An exposed β-sheet surface asks a binder to satisfy backbone hydrogen bonds while accommodating a mixture of charged, polar and nonpolar side chains. Such a site lies on this target, a SAF domain-containing protein from Actinomycetota. All structures and binding effects described here are computed, not measured in a laboratory.

Target: MAAVMAVALTGRLGQSEHTSSAQTATARVTLDRPSTLRGGLMWPARVTIRARTQIVEPQVVLGAGYVRGMQLNTIEPAPADEATRGRSLALTYATLEPGDELTVYLQLQVNPDTLGRQDLSVVLEPGGDDPPASVRLPASATVLP

Starting 63-residue minibinder: GEVFFLRDRDGFQYVFAFPLGDRYYFIILSYRERYDKFFLQIIEYDDRRDYEERLERFRARLQ

Modelled complex:
Amino acid sequence: MAAVMAVALTGRLGQSEHTSSAQTATARVTLDRPSTLRGGLMWPARVTIRARTQIVEPQVVLGAGYVRGMQLNTIEPAPADEATRGRSLALTYATLEPGDELTVYLQLQVNPDTLGRQDLSVVLEPGGDDPPASVRLPASATVLP
Amino acid sequence: GEVFFLRDRDGFQYVFAFPLGDRYYFIILSYRERYDKFFLQIIEYDDRRDYEERLERFRARLQ
């Protein structure tokens, strides 16, 4: 009930919230966000990590479309570290134990002059000495005039 | 559904792409030569546009 009410109360008129996920033996990564945007629009995204194994100091790597042609206004909870990686942004969080869930809430605003396809991919990169393979979730949104 | 076989210098991938119910799936079995291991990944989309875009990306890699 609460989740349904939250979606209804977001007021996402004229666009749909979409859910994508990628799963490996390490983790499930889920992304909730619109697939169609407009210049100047403020919009939320959620990235959920469900750990299936221990993930030492996970990095949540946000594709270029979150930070280029786009303002990333808030990140909740605050990462322990935030670093630019080429065209991407890497957010480092505390170690997750099997069964733990981390949800990263993002508030974004589309730059007024942005048009076309934005890369909204999310990659989970485990840390540590011998990390498991990354979990890659390709995603995009289209900015309409 | 579609099946892709993708080869590069780091190994190969089999990709199985199909709709099922109201969702869209990619099952990706990768062999990475560096690790001498197979990796399984499952990607799920609830939107046909995301599915078709990902298909187009895989088609572009086909040799």
């Amino acid at each position: 009930m609460a989740a349904v009410m939250a979606v209804a109360l977001t007021g996402r008129l004229g666009q749909s919230e979409h859910t994508s996920s990628a799963q490996t033996a390490t983790a499930r990564v889920t992304l909730d966000r619109p697939s169609t945007l407009r210049g100047g629009l403020m919009w939320p995204a959620r990235v959920t990590i469900r750990a299936r194994t221990q993930i030492v100091e996970p990095q949540v790597v946000l594709g270029a479309g979150y930070v280029r042609g786009m303002q990333l206004n808030t990140i909740e909870p605050a990462p322990a570290d935030e670093a630019t990686r080429g065209r991407s942004l890497a957010l480092t969080y505390a170690t997750l134990e099997p069964g733990d869930e981390l949800t990263v809430y993002l508030q974004l605003q589309v730059n007024p002059d942005t048009l076309g396809r934005q890369d909204l991919s999310v990659v989970l990169e485990p840390g540590g000495d011998d990390p498991p393979a990354s979990v890659r979730l390709p995603a995009s949104a289209t900015v309409l005039p | 559904g579609e099946v892709f076989f993708l080869r590069d210098r780091d190994g190969f991938q089999y990709v199985f792409a199909f709709p099922l119910g109201d969702r869209y799936y990619f099952i990706i079995l990768s062999y990475r030569e560096r690790y001498d291991k197979f990796f399984l990944q499952i990607i799920e989309y609830d939107d046909r546009r995301d599915y078709e875009e990902r298909l187009e990306r895989f088609r572009a890699r086909l040799q």

The binder's fourth strand and the following loop pair with the backbone of target Thr19, Ser21 and Gln23, while its helix faces target Arg33, Arg117 and Pro138. All changes are in the binder, and each mutant is compared with the baseline, the best design so far.

## Mutant 1

Arg32 to Tyr is predicted to weaken binding. The arginine, on the third strand, has no lasting target contact and the mutant cannot be placed reliably, so contacts do not explain the loss.

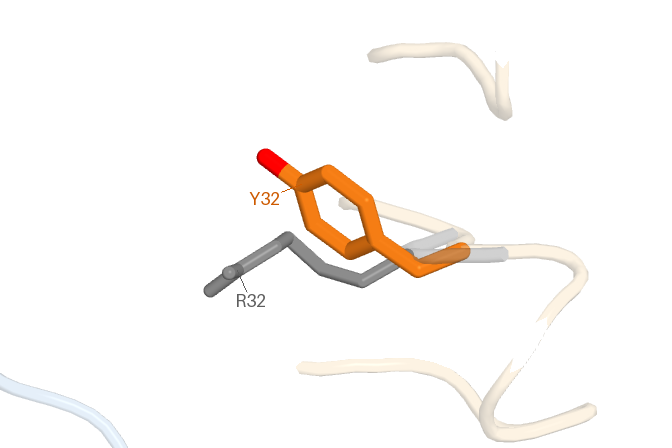
Arg32 to Tyr on the baseline pose, with the old side chain gray and the new orange; target residues, blue elsewhere, are too distant to appear. The close-ups each come from a single predicted structure, whose polar contacts are dashed; the text goes by what most predictions agree on, which may be fewer bonds.

## Mutant 2

With Leu40 to Ile, Arg49 to Tyr, Asp50 to Phe and Glu53 to Gln, predicted affinity falls. The new binding mode is uncertain, but the replaced acids form salt bridges to target Arg33 and Arg117 that neutral side chains cannot reproduce.

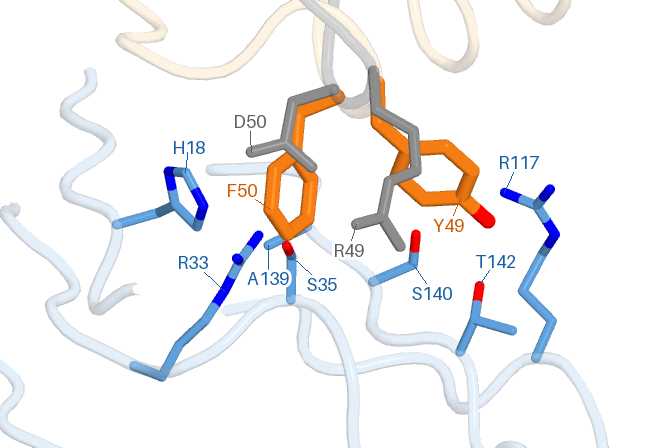
Asp50 to Phe and Arg49 to Tyr on the baseline pose, near target Arg33 and Ser35.

## Mutant 3

Arg49 to Met with Asp50 to Ile is computed to be unfavorable. No dependable model emerges. The hydrophobic pair probably forfeits a hydrogen bond to target Thr36 along with the salt bridge to target Arg33.

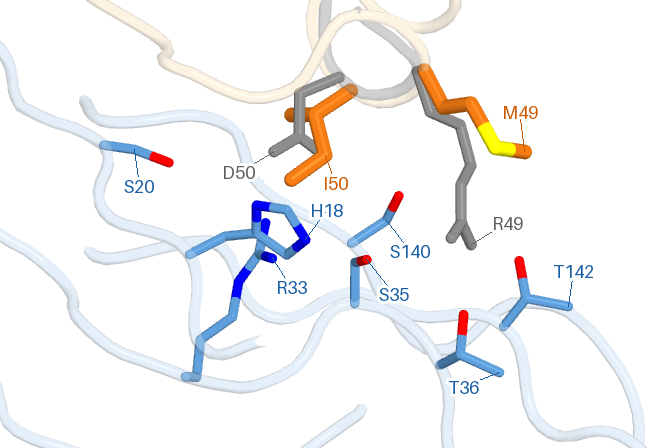
Asp50 to Ile and Arg49 to Met on the baseline pose, near target Arg33 and Thr36.

## Mutant 4

Together, Asp10 to Gly, Gln41 to Leu, Asp50 to Glu and Arg54 to Leu are predicted to destabilize the complex. Leucine cannot make Gln41's hydrogen bond to the backbone of target Arg136, but with four changes and an unresolved geometry, the cause stays open.

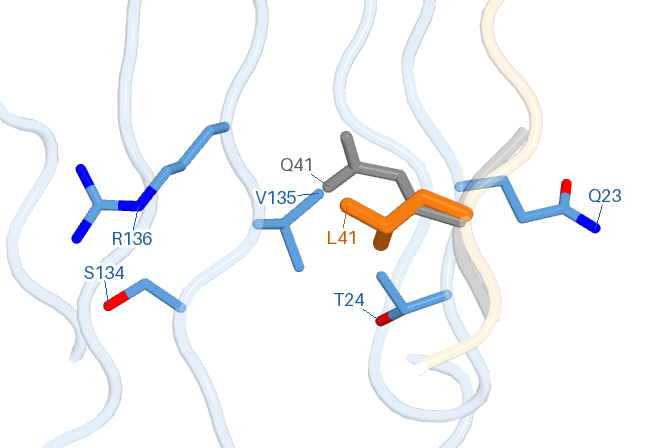
Gln41 to Leu on the baseline pose, near target Thr24 and Arg136.

## Mutant 5

After Asp46 to Thr and Glu53 to Gln, computed binding goes down. Asp46 rests against target His18 and Thr19, and Glu53 pairs with target Arg117. Disturbing either could matter, though the mutant's contacts are uncertain.

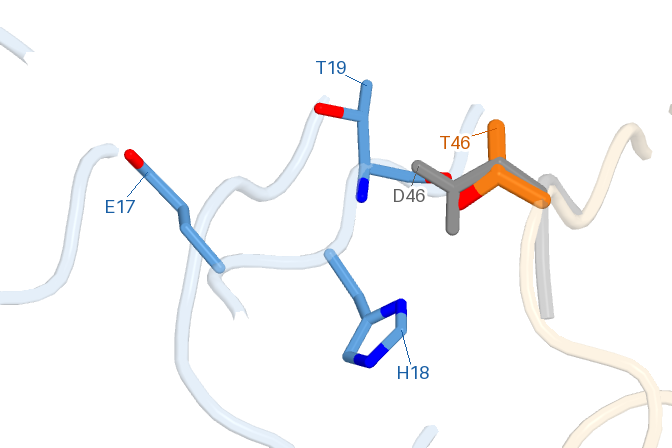
Asp46 to Thr on the baseline pose, near target His18 and Thr19.

## Mutant 6

The Asp47 to Glu mutant is predicted to bind more weakly. Charge is conserved, so the extra methylene may fit poorly where this loop meets target His18, but no reliable model confirms this.

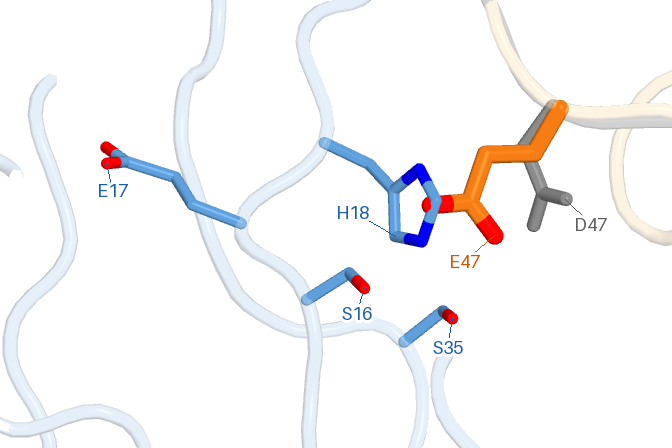
Asp47 to Glu on the baseline pose, near target His18 and Ser35.

## Mutant 7

With Arg57 to Glu, predicted affinity rises sharply. The helix arginine holds a positive charge close to target Arg117, whereas glutamate forms a salt bridge with it. Turning repulsion into attraction likely outweighs the lost contact between binder Ile43 and target Pro138. This mutant becomes the baseline.

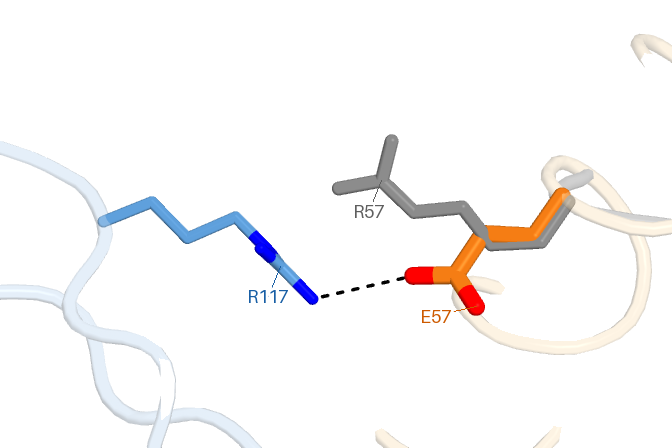
Arg57 to Glu beside target Arg117.

## Mutant 8

Leu40 to Pro, Gln41 to Glu, Asp50 to Glu and Arg54 to Leu are jointly predicted to stabilize the complex. The longer Glu50 keeps the salt bridge to target Arg33 and adds hydrogen bonds to target Ser20 and the Ser140 backbone. Leu54 offers target Pro138 a nonpolar partner, and binder Tyr45 now touches that ring too. Position 40 still only grazes the target.

Binder Asp47 gains a hydrogen bond to target Ser35, while binder positions 41 and 44 each lose one. All four changes carry forward, with none individually credited.

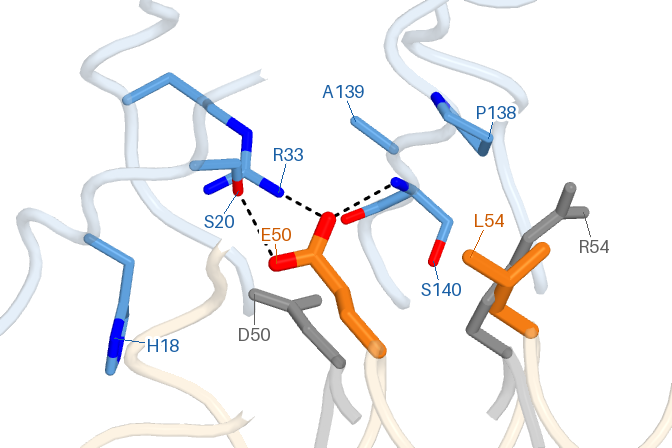
Asp50 to Glu and Arg54 to Leu near target Ser20, Arg33, Pro138 and Ser140.

## Mutant 9

Arg49 to Trp with Leu54 to Pro is computed to be strongly unfavorable. Tryptophan trades a hydrogen bond to the target Ser35 backbone for a glancing contact with target Thr142. Proline loses touch with target Pro138 and may distort the helix, consistent with binder Glu50 losing both hydrogen bonds.

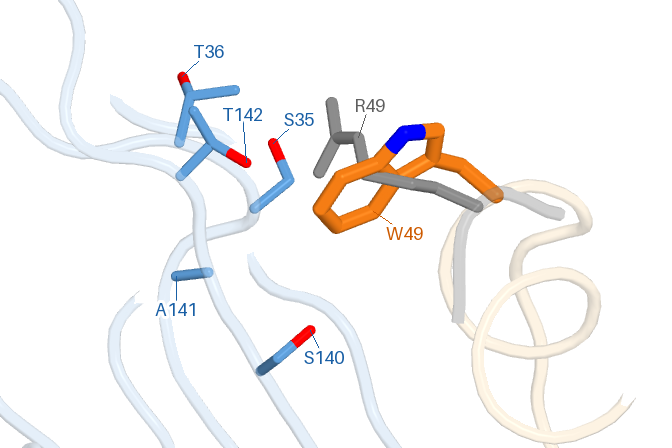
Arg49 to Trp near target Ser35 and Thr142.

## Mutant 10

With Tyr45 to Val and Arg49 to Glu, computed binding drops steeply. The binder's placement is unclear. Valine cannot supply tyrosine's hydrogen bond to the target Pro138 backbone, and glutamate is unlikely to replace arginine as a donor to target Ser35.

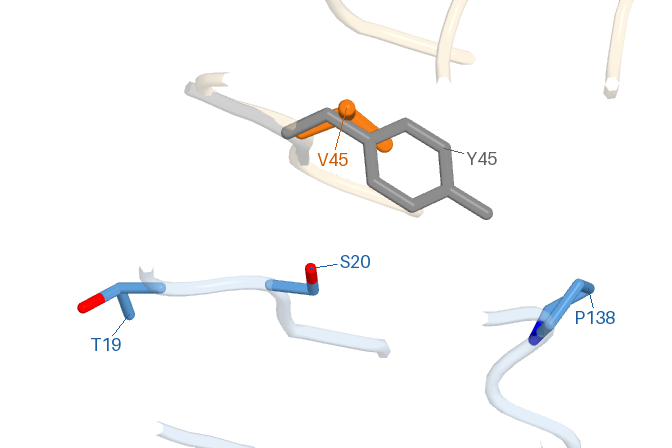
Tyr45 to Val on the baseline pose, near target Ser20 and Pro138.

## Mutant 11

Phe5 to Tyr with Glu41 to Leu leaves predicted affinity essentially unchanged. Position 5 makes no persistent target contact, and leucine lies against target Thr24 as glutamate does, suggesting that this contact needs no charge. Neither change is kept.

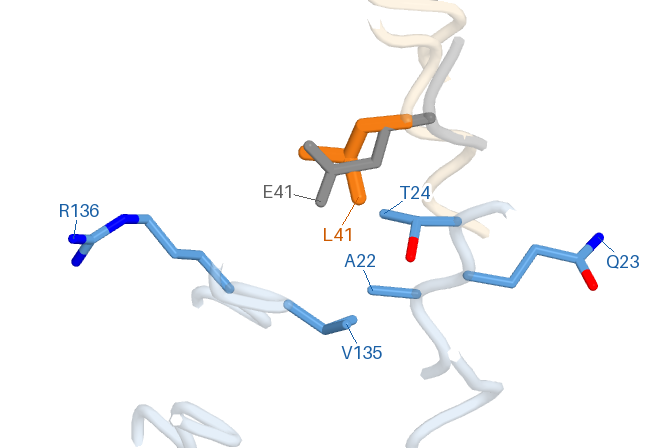
Glu41 to Leu near target Thr24 and Arg136.

## Mutant 12

Carrying Arg32 to Tyr and Glu44 to Thr, this mutant is predicted to bind more tightly and becomes the baseline. Unlike the arginine, Tyr32 meets target Pro132, joined by binder Tyr35 and Phe39; aromatic faces generally suit proline rings. Tyr35 also hydrogen-bonds to target Asp130, while Thr44 preserves the backbone pairing with target Ser21. Tyr32 is computed to be unfavorable in the starting design, so its effect appears to depend on context.

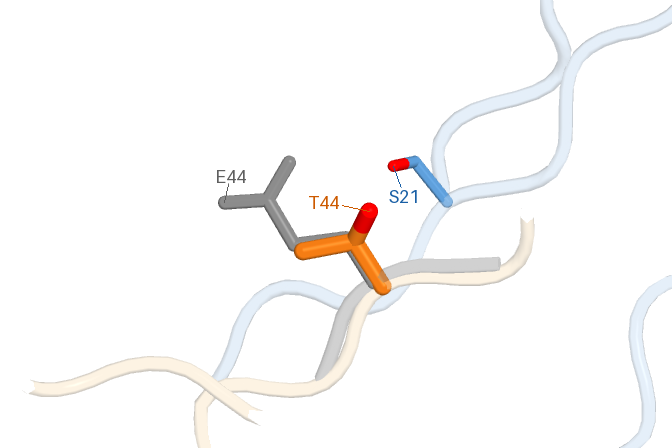
Glu44 to Thr beside target Ser21.

## Mutant 13

Pro40 to Leu with Glu50 to Arg is predicted to destabilize the complex severely. No trustworthy arrangement results. Pro40 only skims the target, whereas Glu50 pairs with target Arg33, making charge repulsion a plausible but unisolated cause.

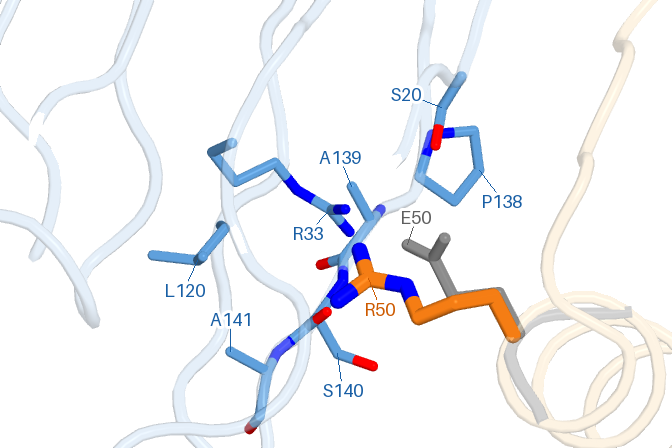
Glu50 to Arg on the baseline pose, near target Ser20, Arg33 and Ser140.

## Mutant 14

With Phe39 to Ser, Glu41 to Lys, Asp46 to Asn and Glu53 to Tyr, predicted affinity falls greatly. All three aromatic contacts with target Pro132 disappear, and Tyr53 offers target Arg117 a hydrogen bond in place of a salt bridge. Lys41 and Asn46 retain most earlier contacts, so they seem less likely causes.

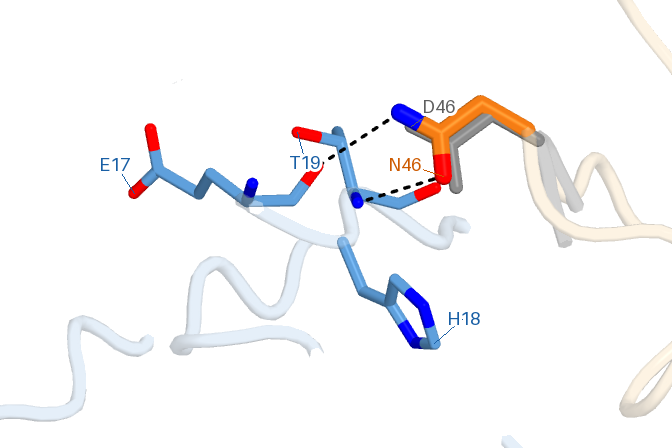
Asp46 to Asn near target Glu17, His18 and Thr19.

## Mutant 15

Combining Tyr35 to Lys, Glu41 to Arg, Arg49 to Tyr and Glu53 to Ile is computed to be highly unfavorable. The new contacts cannot be assigned. The changes remove a ring from target Pro132 and an acid from target Arg117, and may bring positive charge near target Arg136.

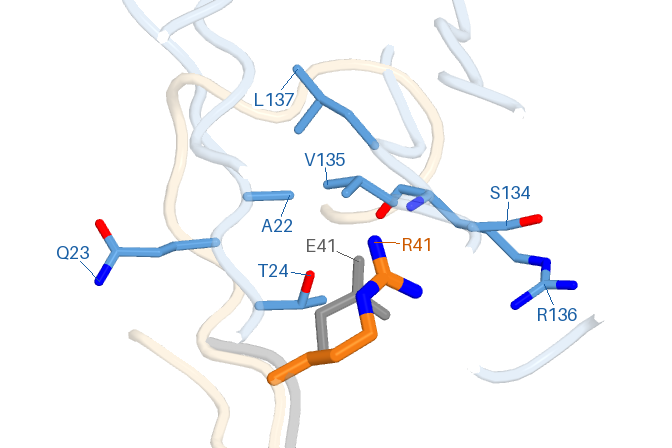
Glu41 to Arg on the baseline pose, near target Thr24 and Arg136.

## Mutant 16

The Tyr45 to Ser mutant is predicted to bind far more weakly. Tyrosine spans target Ser20 and Pro138 and hydrogen-bonds to the latter's backbone, whereas serine merely brushes target Thr19 and Ser20. The ring apparently provides both packing surface and the reach its hydroxyl needs.

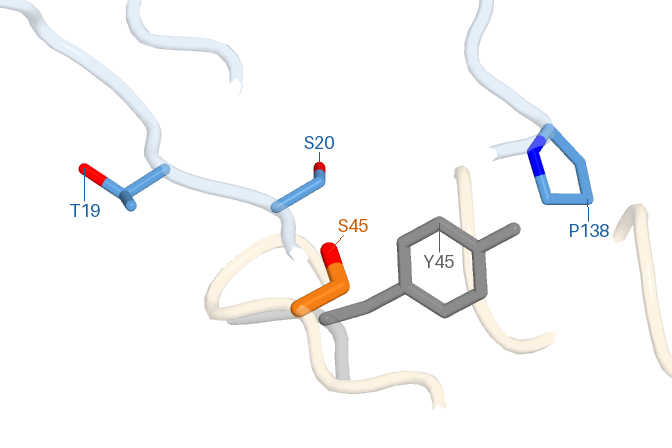
Tyr45 to Ser near target Thr19, Ser20 and Pro138.

## Mutant 17

After Thr44 to Glu, computed binding stays about level, and the baseline keeps threonine. Both residues pair with target Ser21 through the backbone. This reversal suggests that Tyr32 supplies most of the gain in mutant 12.

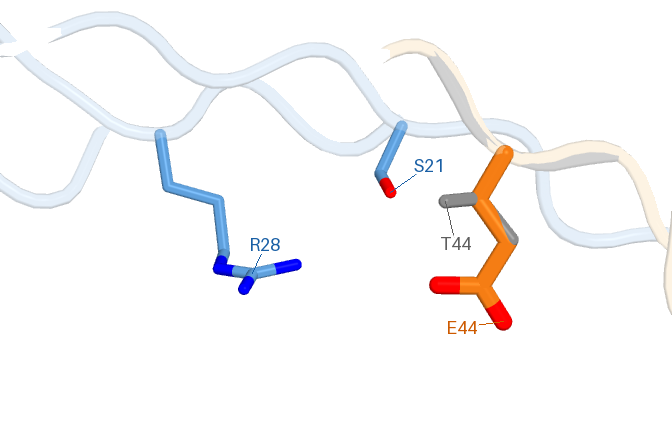
Thr44 to Glu near target Ser21 and Arg28.

## Mutant 18

Glu41 to Gln, Ile42 to Leu, Glu53 to Trp and Leu54 to Trp together lower predicted affinity. Leu42 adds packing against target Gln23, and Trp54 against target Ala139. However, Trp53 loses the salt bridge to target Arg117 and the hydrogen bond to target Ser140, and Gln41 no longer packs against target Arg136. Added bulk seemingly fails to repay these losses.

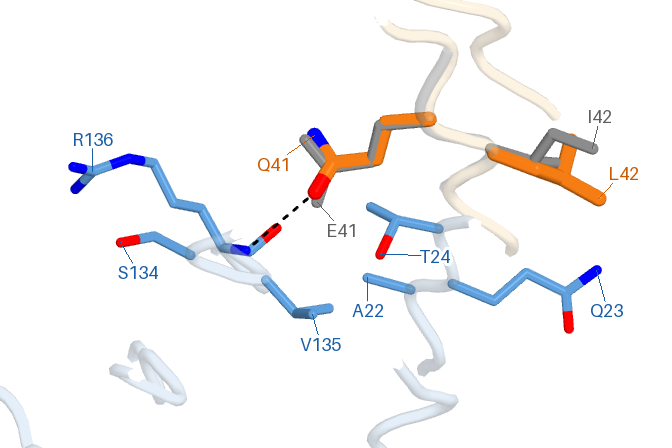
Glu41 to Gln and Ile42 to Leu near target Gln23, Thr24 and Arg136.

## Mutant 19

Leu54 to Asp is predicted to destabilize the complex greatly. Leucine covers target Pro138, where a short carboxylate would probably pack poorly and shed water without compensation. The mutant's own geometry remains uncertain.

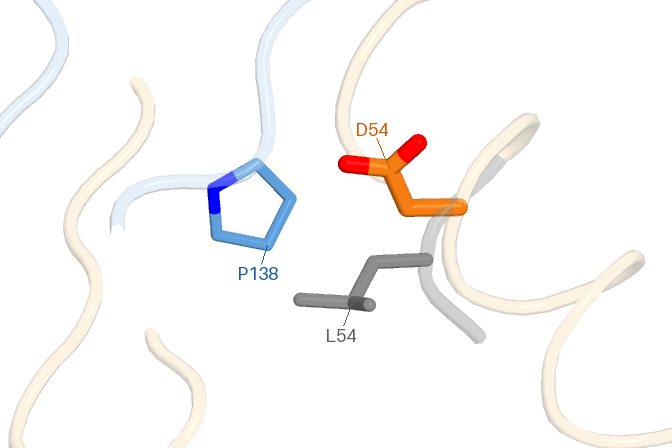
Leu54 to Asp on the baseline pose, beside target Pro138.

## The resulting design

The best design overall is mutant 12, predicted to bind far more tightly than the start, with a confidently modelled interface. It carries Arg32 to Tyr, Leu40 to Pro, Gln41 to Glu, Glu44 to Thr, Asp50 to Glu, Arg54 to Leu and Arg57 to Glu.

Final sequence: GEVFFLRDRDGFQYVFAFPLGDRYYFIILSYYERYDKFFPEIITYDDRREYEELLEEFRARLQ

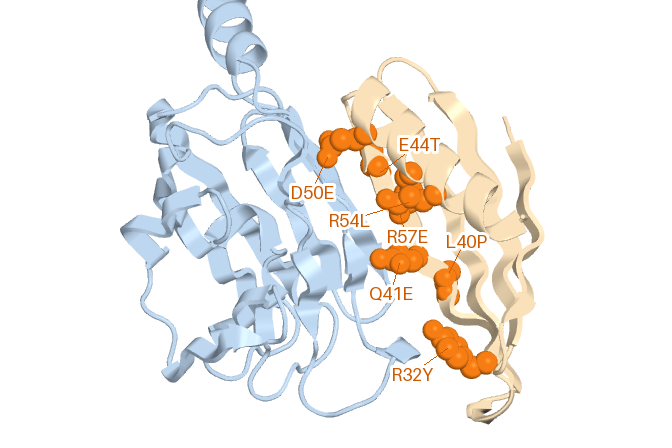
The final complex, with the target pale blue, the binder pale orange and changed side chains as orange spheres.

The predictions favor a binder strand paired with the target backbone from Thr19 to Gln23, beside a helix that presents acids to the target's arginines. Binder Glu50 meets target Arg33, and Glu53 meets target Arg117. Glutamate is also strongly favored over arginine at binder position 57, although its salt bridge is not among the final model's contacts, so relief of repulsion may matter most.

Around the target's prolines, the predictions favor aromatic or nonpolar side chains: binder Tyr45 and Leu54 at target Pro138, and binder Tyr32, Tyr35 and Phe39 at target Pro132. Binder positions 41 and 44 tolerate some variation. The predictions argue against shrinking Tyr45, placing aspartate at 54 or lengthening Asp47 and, less directly because the changes come in groups, against proline at 54, replacing Arg49 or removing the acids at 50 and 53.